# A nanobody against a clostridial heme-degrading domain protein

The target was a heme-degrading domain-containing protein from an unclassified Clostridium, possibly just one domain of it. The site comprised helical surfaces, adjoining loops and the C-terminal tail of the chain.

Target sequence: MGEYERRLSELKQETEEIHFKRFLAEDAYKLGNRMVQAAMDKGVDLAVMIRVNQKMMFYFAFDGTDLNHERAVIRKSNVSDAFRCPSLKIFYELQQSGLTIKDRGRDPMEYLALGGAVPIYVEQAGIIGTICVSGMSHFEDHQFAVDCIKGYLAGSI

Starting nanobody: EVQLVESGGGLVQAGGSLRLSCAASGRTDNIFYVGWFRQAPGKERTFVARIIAATDRTYYADSVKGRFTISRDNAKNTVYLQMNSLKPEDTAIYYCAAERLESLIKFKTYWGQGTQVTVSS

Predicted starting complex, target first:
């Protein structure tokens, strides 16, 4: 199994494991604040965005970020919304195929195929939005978002 | 922190069934998943099945799908693996695992000591 094939398989399972039973505005508030606090604890400056049906439900940007980070979370979220998967999955697919996002019919100014955007999947409703960060390597952006979601979902045995 | 104790392993003929149990104690809050992995002789430990604590959704390796069922009993802090239609290829040490949130974004995986399952032809 090649490296890209392995990473894509891991992403598929990871995505299927981070489903919500429901996701309301209160969840966007709580999860968004959790992500900001986690970034503070980690000592990293991020832009954090949560969108539901393309409505911005949460946004926070640390002092160390700029308009490029704001554009990045929007552009990464556009990838996740369009392809209904994490933006990191599209990164690996393009790397594997040698194609660009433009070859997939998308404007590179509006679509950034790098990790950091993760779908909000609600059981029995499907994907309704995106959770996204930008400010670290795009691999770390992806993992940070996933870890925050997993932490928000954690329960009792 | 989290202690996991497996039981229910043993020797069984091909086509038979076994039920593994994993009793959890200690810090059983903040769990993302509880699951089973196995390690055949000379091989790396591989995923078998897991159950997501928040949703009860279950996931299986392709090699066991349709034959194995993971479930849990929250009142007993116990997770089960029902193994049906066993094959010699299922012979392995089976480990219970729990992934627990240790801080806002840091996870640690806790492992049991394992229980041997041997499937004879």
């Amino acid at each position: 199994m090649g490296e890209y094939e392995r990473r894509l398989s891991e992403l598929k399972q990871e995505t299927e494991e981070i489903h919500f039973k429901r996701f309301l505005a209160e969840d966007a508030y709580k999860l968004g604040n959790r992500m900001v606090q986690a970034a503070m604890d980690k000592g990293v400056d991020l832009a954090v965005m949560i969108r539901v049906n393309q409505k911005m439900m949460f946004y926070f940007a640390f002092d160390g970020t700029d308009l490029n980070h704001e554009r990045a979370v929007i552009r990464k979220s556009n990838v996740s919304d369009a392809f209904r998967c994490p933006s990191l999955k599209i990164f690996y697919e393009l790397q594997q195929s040698g194609l660009t996002i433009k070859d997939r019919g998308r404007d590179p100014m509006e679509y950034l195929a790098l990790g950091g955007a993760v779908p909000i999947y609600v059981e029995q409703a499907g994907i309704i939005g995106t959770i996204c960060v930008s400010g670290m390597s795009h691999f770390e952006d992806h993992q940070f978002a996933v870890d925050c979601i997993k932490g928000y979902l954690a329960g009792s045995i | 922190e989290v202690q996991l104790v497996e039981s229910g392993g043993g020797l069984v003929q091909a086509g038979g069934s076994l039920r593994l149990s994993c009793a959890a104690s200690g810090r059983t809050d903040n769990i993302f998943y509880v699951g089973w992995f196995r390690q055949a002789p000379g091989k790396e430990r591989t995923f078998v099945a897991r159950i997501i604590a928040a949703t009860d959704r279950t996931y299986y390796a392709d090699s066991v799908k349709g034959r194995f069922t993971i479930s849990r009993d929250n009142a007993k802090n116990t997770v089960y693996l029902q193994m049906n239609s066993l094959k010699p290829e299922d012979t392995a040490i089976y480990y219970c695992a729990a992934e627990r949130l240790e801080s806002l974004i840091k996870f640690k995986t806790y492992w049991g000591q394992g229980t041997q399952v041997t499937v004879s032809s």

Numbering runs sequentially along each chain, not by an antibody scheme. All structures and binding effects described here were computed, not measured.

In the starting model, the nanobody's CDR1 loop lay along the target's tail, CDR2 faced the region around Glu17, and CDR3 covered the helices bearing Ala38 and Asp147. Each variant was built on the current lead, initially this design, and compared with it.

## T55P

T55P was predicted to impair binding. In CDR2, Thr55 had only grazed the target's His19, Lys21 and Glu123, whereas proline rested against Lys21. Proline restricts the backbone and lacks an amide hydrogen, which may have suited this loop poorly. Threonine was retained.

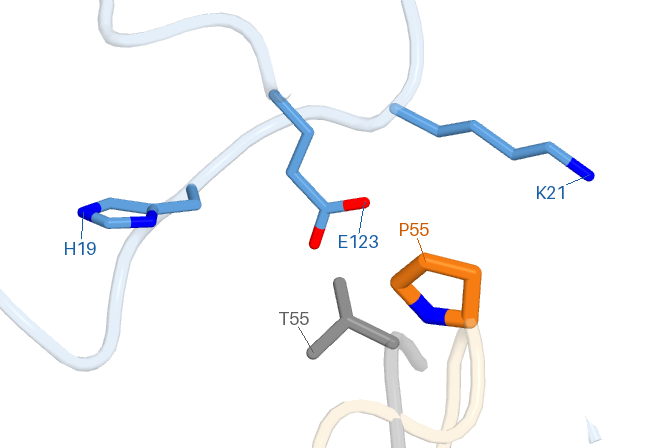
T55P near the target's His19, Lys21 and Glu123, with the old side chain gray, the new one orange and target residues blue. Only one of the repeated predictions is pictured each time, with dashes for its possible hydrogen bonds; the description keeps to bonds found in a majority of the models.

## I31R

Predicted affinity fell sharply with I31R, which was discarded. Ile31 in CDR1 had formed a backbone hydrogen bond with the target's Gly155 and leaned against Ile157. With arginine, no reliable binding arrangement emerged. A long, charged side chain was probably a poor neighbor for the nonpolar Ile157.

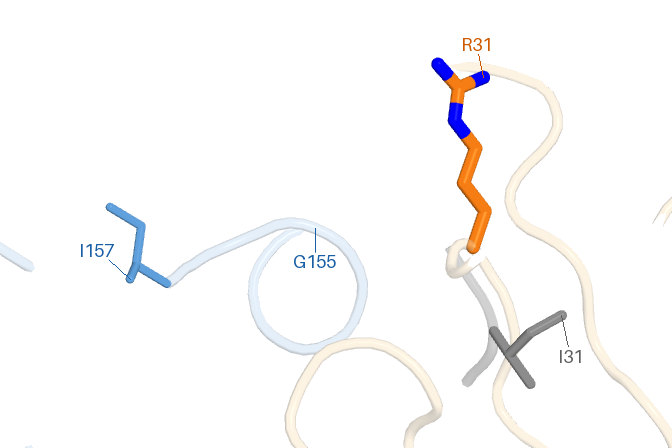
I31R beside the target's Gly155 and Ile157.

## F32R

F32R brought a large predicted loss and was dropped. The ring of Phe32 in CDR1 had sat among the target's Glu17, Ile18, Lys150 and Leu153, while the arginine variant could not be placed with confidence. Despite its charged members, this patch seemed to need a nonpolar partner, since glutamate and lysine also offer hydrocarbon stems.

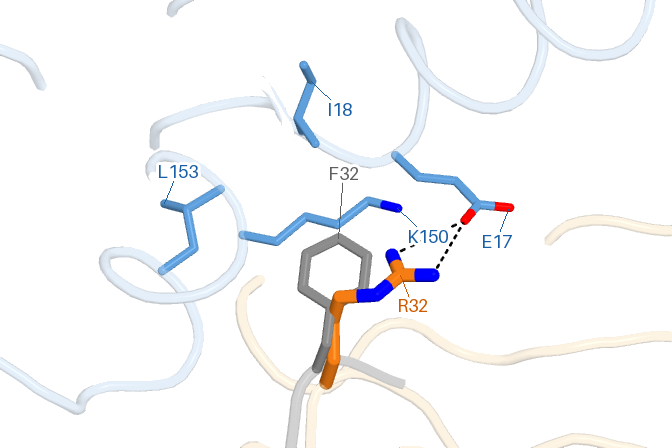
F32R among the target's Glu17, Ile18, Lys150 and Leu153.

## D29S+F32Y

Together, D29S and F32Y were predicted to impair binding. Serine, like Asp29 in CDR1, merely brushed the target's Gly155 and Ser156. Tyr32 kept contact with Lys150 and hydrogen-bonded to the Glu17 backbone, but lost Ile18 and Leu153. That reduced nonpolar contact was a plausible cause, though the changes were not separated. Neither was kept.

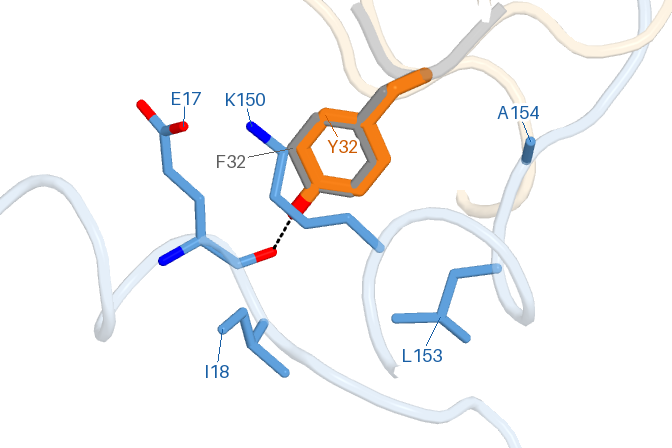
F32Y with the target's Glu17, Ile18, Lys150, Leu153 and Ala154.

## I31Y+F32L

Predicted affinity dropped steeply with I31Y+F32L. The pair replaced both the isoleucine that held the target's tail and the ring that reached Ile18 and Leu153, and the resulting complex was too uncertain to interpret. Either change could have been responsible, and both were set aside.

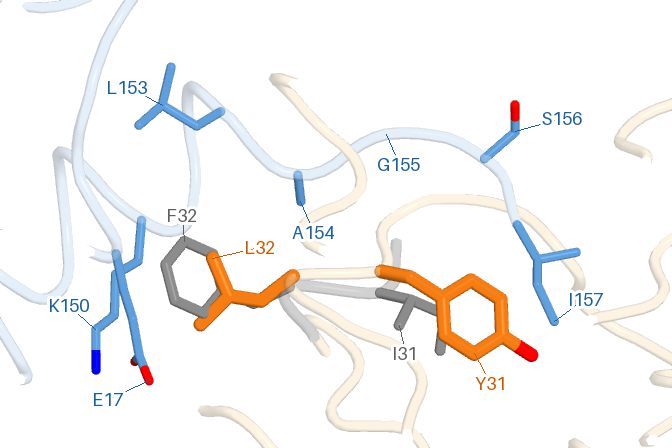
I31Y+F32L near the target's Glu17, Lys150 and Leu153 through Ile157.

## R50Y

R50Y left predicted binding about the same. Arg50 in CDR2 had formed a salt bridge with the target's Glu17. Tyrosine instead lay against Glu17 and hydrogen-bonded to it and to Gln13, apparently compensating for the missing charge. The current lead kept arginine.

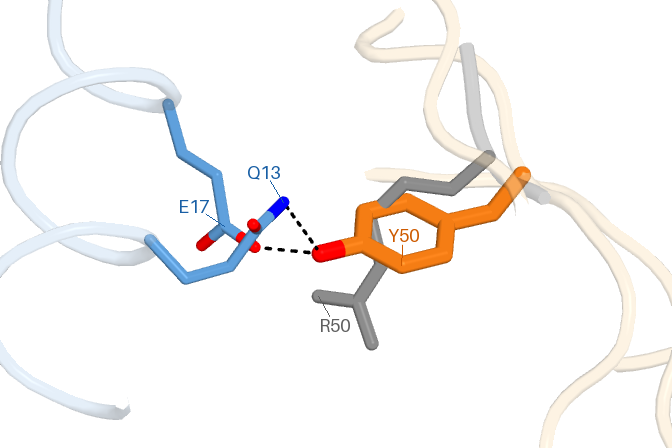
R50Y facing the target's Gln13 and Glu17.

## F32L+I105L

A large predicted loss followed F32L+I105L, and neither change was adopted. Besides removing the ring at nanobody position 32, the variant reshaped Ile105 in CDR3, which had nestled among the target's Ala38, Phe144, Asp147 and Cys148. No dependable model of the complex resulted, and the effect of I105L alone remained unknown.

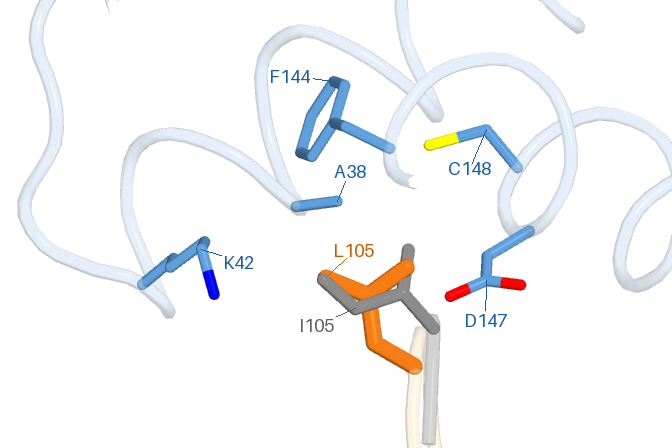
I105L among the target's Ala38, Lys42, Phe144, Asp147 and Cys148.

## R50K

R50K was predicted to improve binding and became the current lead. Lysine preserved the salt bridge that arginine had made with the target's Glu17 and also settled against that residue. Since tyrosine had made close contact without the charge, and arginine the reverse, the advantage may have come from combining the two.

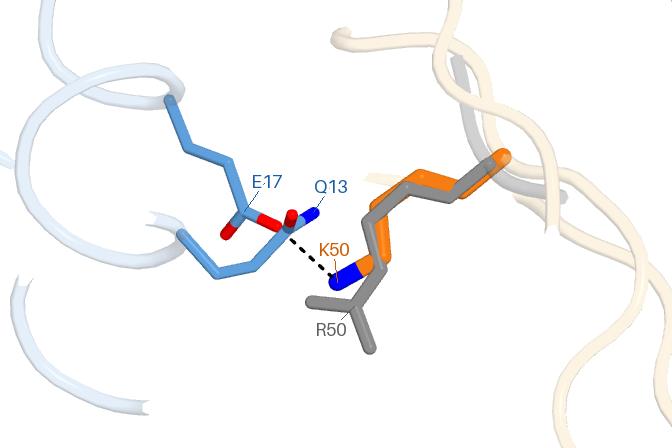
R50K facing the target's Gln13 and Glu17.

## L101V

Predicted affinity rose with L101V, which was carried forward. Both leucine and valine at this CDR3 position rested on the target's Gly151, so the contacts did not explain the gain. Glycine leaves the helix backbone exposed, and a shorter side chain may have fitted that surface more easily.

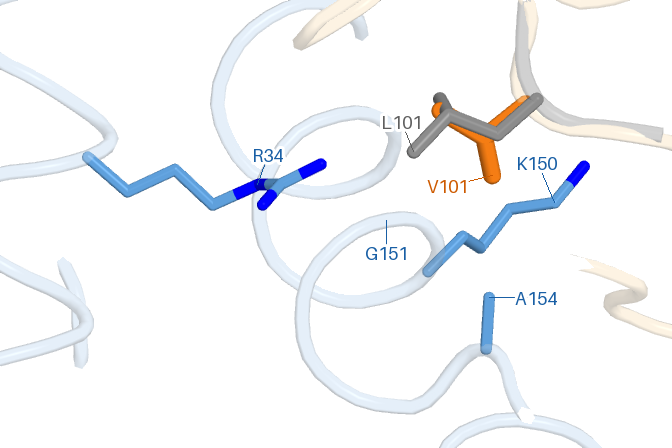
L101V near the target's Arg34, Lys150, Gly151 and Ala154.

## T28Y

T28Y made no appreciable difference to predicted binding and was not kept. Thr28 in CDR1 had touched the target's Ile157 and shared a backbone hydrogen bond with it. Tyrosine kept the contact but lost the bond, a cost that its broader surface perhaps offset.

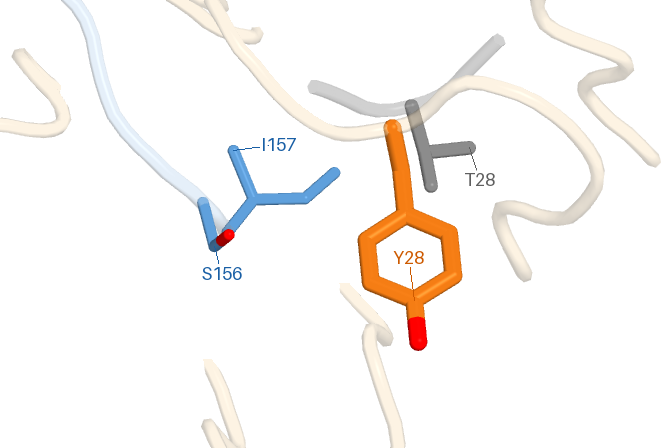
T28Y beside the target's Ser156 and Ile157.

## F32L

On its own, F32L was predicted to impair binding severely. In the current lead, Phe32 touched the target's Glu17, Ile18 and Lys150, but leucine reached only Lys150 and Ala154. Elsewhere, the nanobody's Glu99 lost its salt bridge with Lys150, Lys50 its close packing with Glu17, and Thr55 its contact with Glu123. Being hydrophobic was apparently not enough, and phenylalanine stayed.

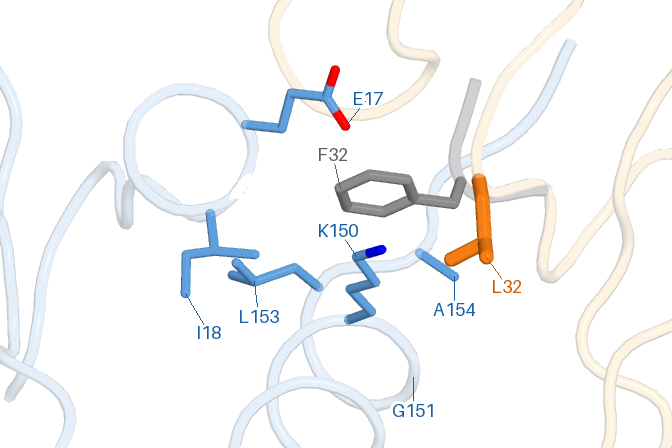
F32L among the target's Glu17, Ile18, Lys150, Gly151, Leu153 and Ala154.

## D29E+A53V

D29E+A53V gave a predicted gain, and both changes entered the current lead. Glu29, like aspartate, only skimmed the target's Gly155 and Ser156. In CDR2, Ala53 had scarcely reached the same residues, whereas the larger valine pressed against Gly155. Meanwhile, the nanobody's Lys50 lost its packing against Glu17. Valine may have filled a gap beside the tail, but neither change was tested alone.

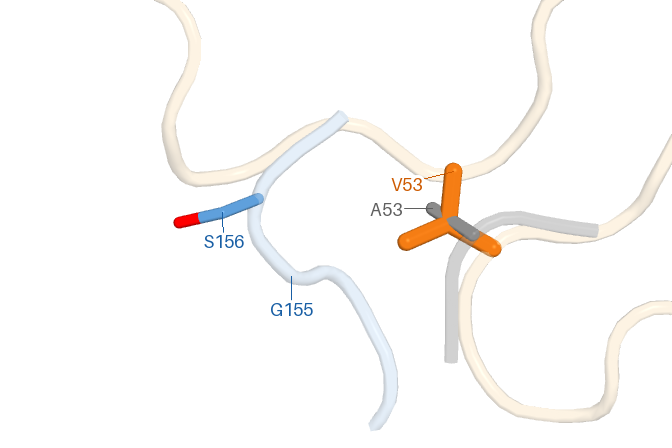
A53V beside the target's Gly155 and Ser156.

## T28V

Predicted affinity held roughly steady with T28V. Valine, similar in shape to threonine, preserved both the backbone hydrogen bond and the packing with the target's Ile157. The threonine hydroxyl therefore seemed dispensable, though the current lead retained it.

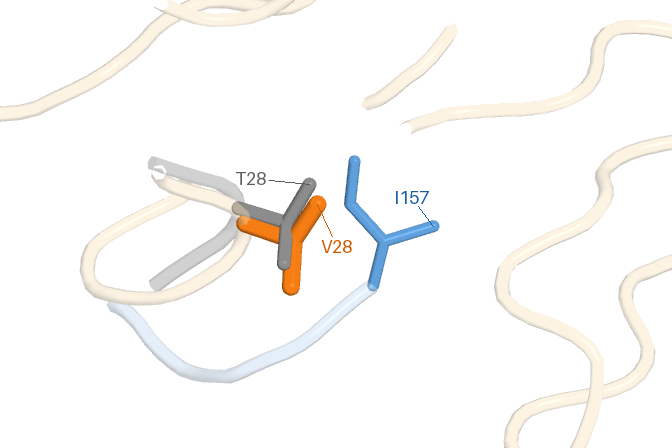
T28V against the target's Ile157.

## Y59F

Y59F was predicted to improve binding and was adopted. Tyr59 in CDR2 had lain across the target's Gln13, Glu16 and Glu17, with a hydrogen bond to the Glu16 backbone. Phenylalanine kept the packing without that bond. The nanobody's Arg57 now bonded to the Glu16 backbone, giving up a salt bridge with Glu123. Removing the hydroxyl may have made room for this exchange.

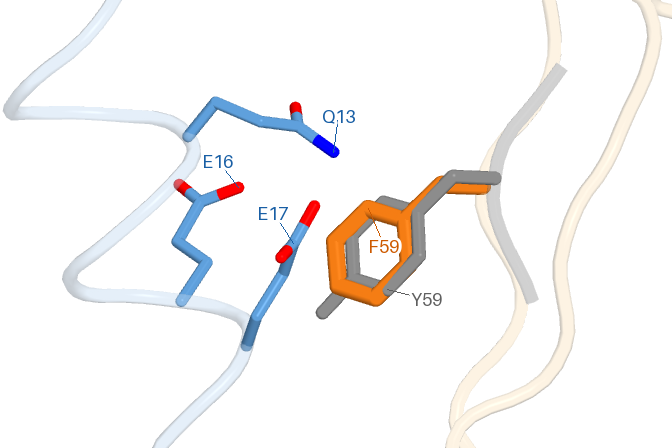
Y59F over the target's Gln13, Glu16 and Glu17.

## F32L

Applied to the updated lead, F32L caused a large predicted loss and was rejected. Leucine kept the target's Lys150 but let go of Glu17, Ile18 and Leu153. The nanobody's Val53 gained contact with Ser156, while the salt bridge from its Glu99 to Lys150 again disappeared. The ring thus seemed to support neighboring interactions as well as its own.

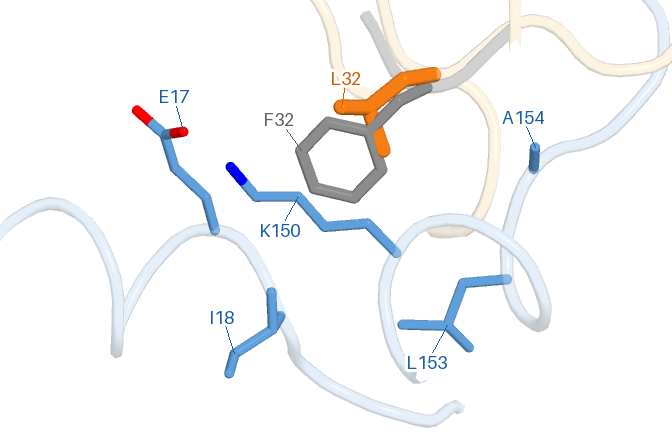
F32L among the target's Glu17, Ile18, Lys150, Leu153 and Ala154.

## The final design

The best design carried D29E+R50K+A53V+Y59F+L101V. Its predicted binding was far better than that of the starting nanobody, and its interface was modelled with confidence.

Final nanobody: EVQLVESGGGLVQAGGSLRLSCAASGRTENIFYVGWFRQAPGKERTFVAKIIVATDRTFYADSVKGRFTISRDNAKNTVYLQMNSLKPEDTAIYYCAAERVESLIKFKTYWGQGTQVTVSS

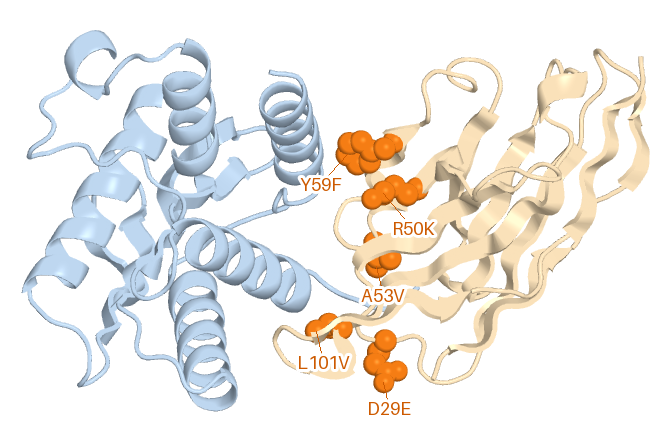
The final complex, with the target pale blue, the nanobody pale orange and side chains that differ from the start as orange spheres.

## What the target wants from a binder

The predictions favored phenylalanine at nanobody position 32, spanning the target's Glu17, Ile18, Lys150 and Leu153. They also favored keeping Ile31, which joined the nanobody's Ala24, Thr28 and Val34 around the target's Ile157. Backbone hydrogen bonds from CDR1 secured this tail, and position 28 tolerated valine or tyrosine.

In CDR2, the preferred residues were lysine at 50, pairing with the target's Glu17, and a nonpolar ring at 59. Val53 was favored in combination with Glu29 of CDR1. In CDR3, compact Val101 suited the target's Gly151. The nanobody's Leu104, Ile105 and Phe107 covered the helices and its Glu99 paired with Lys150, although none of these was changed in isolation.

The predictions argued against arginine at 31 or 32, leucine at 32 and proline at 55. Tyrosine at 31 or 32, serine at 29 and leucine at 105 appeared only in unfavorable pairs, so their individual effects remained uncertain.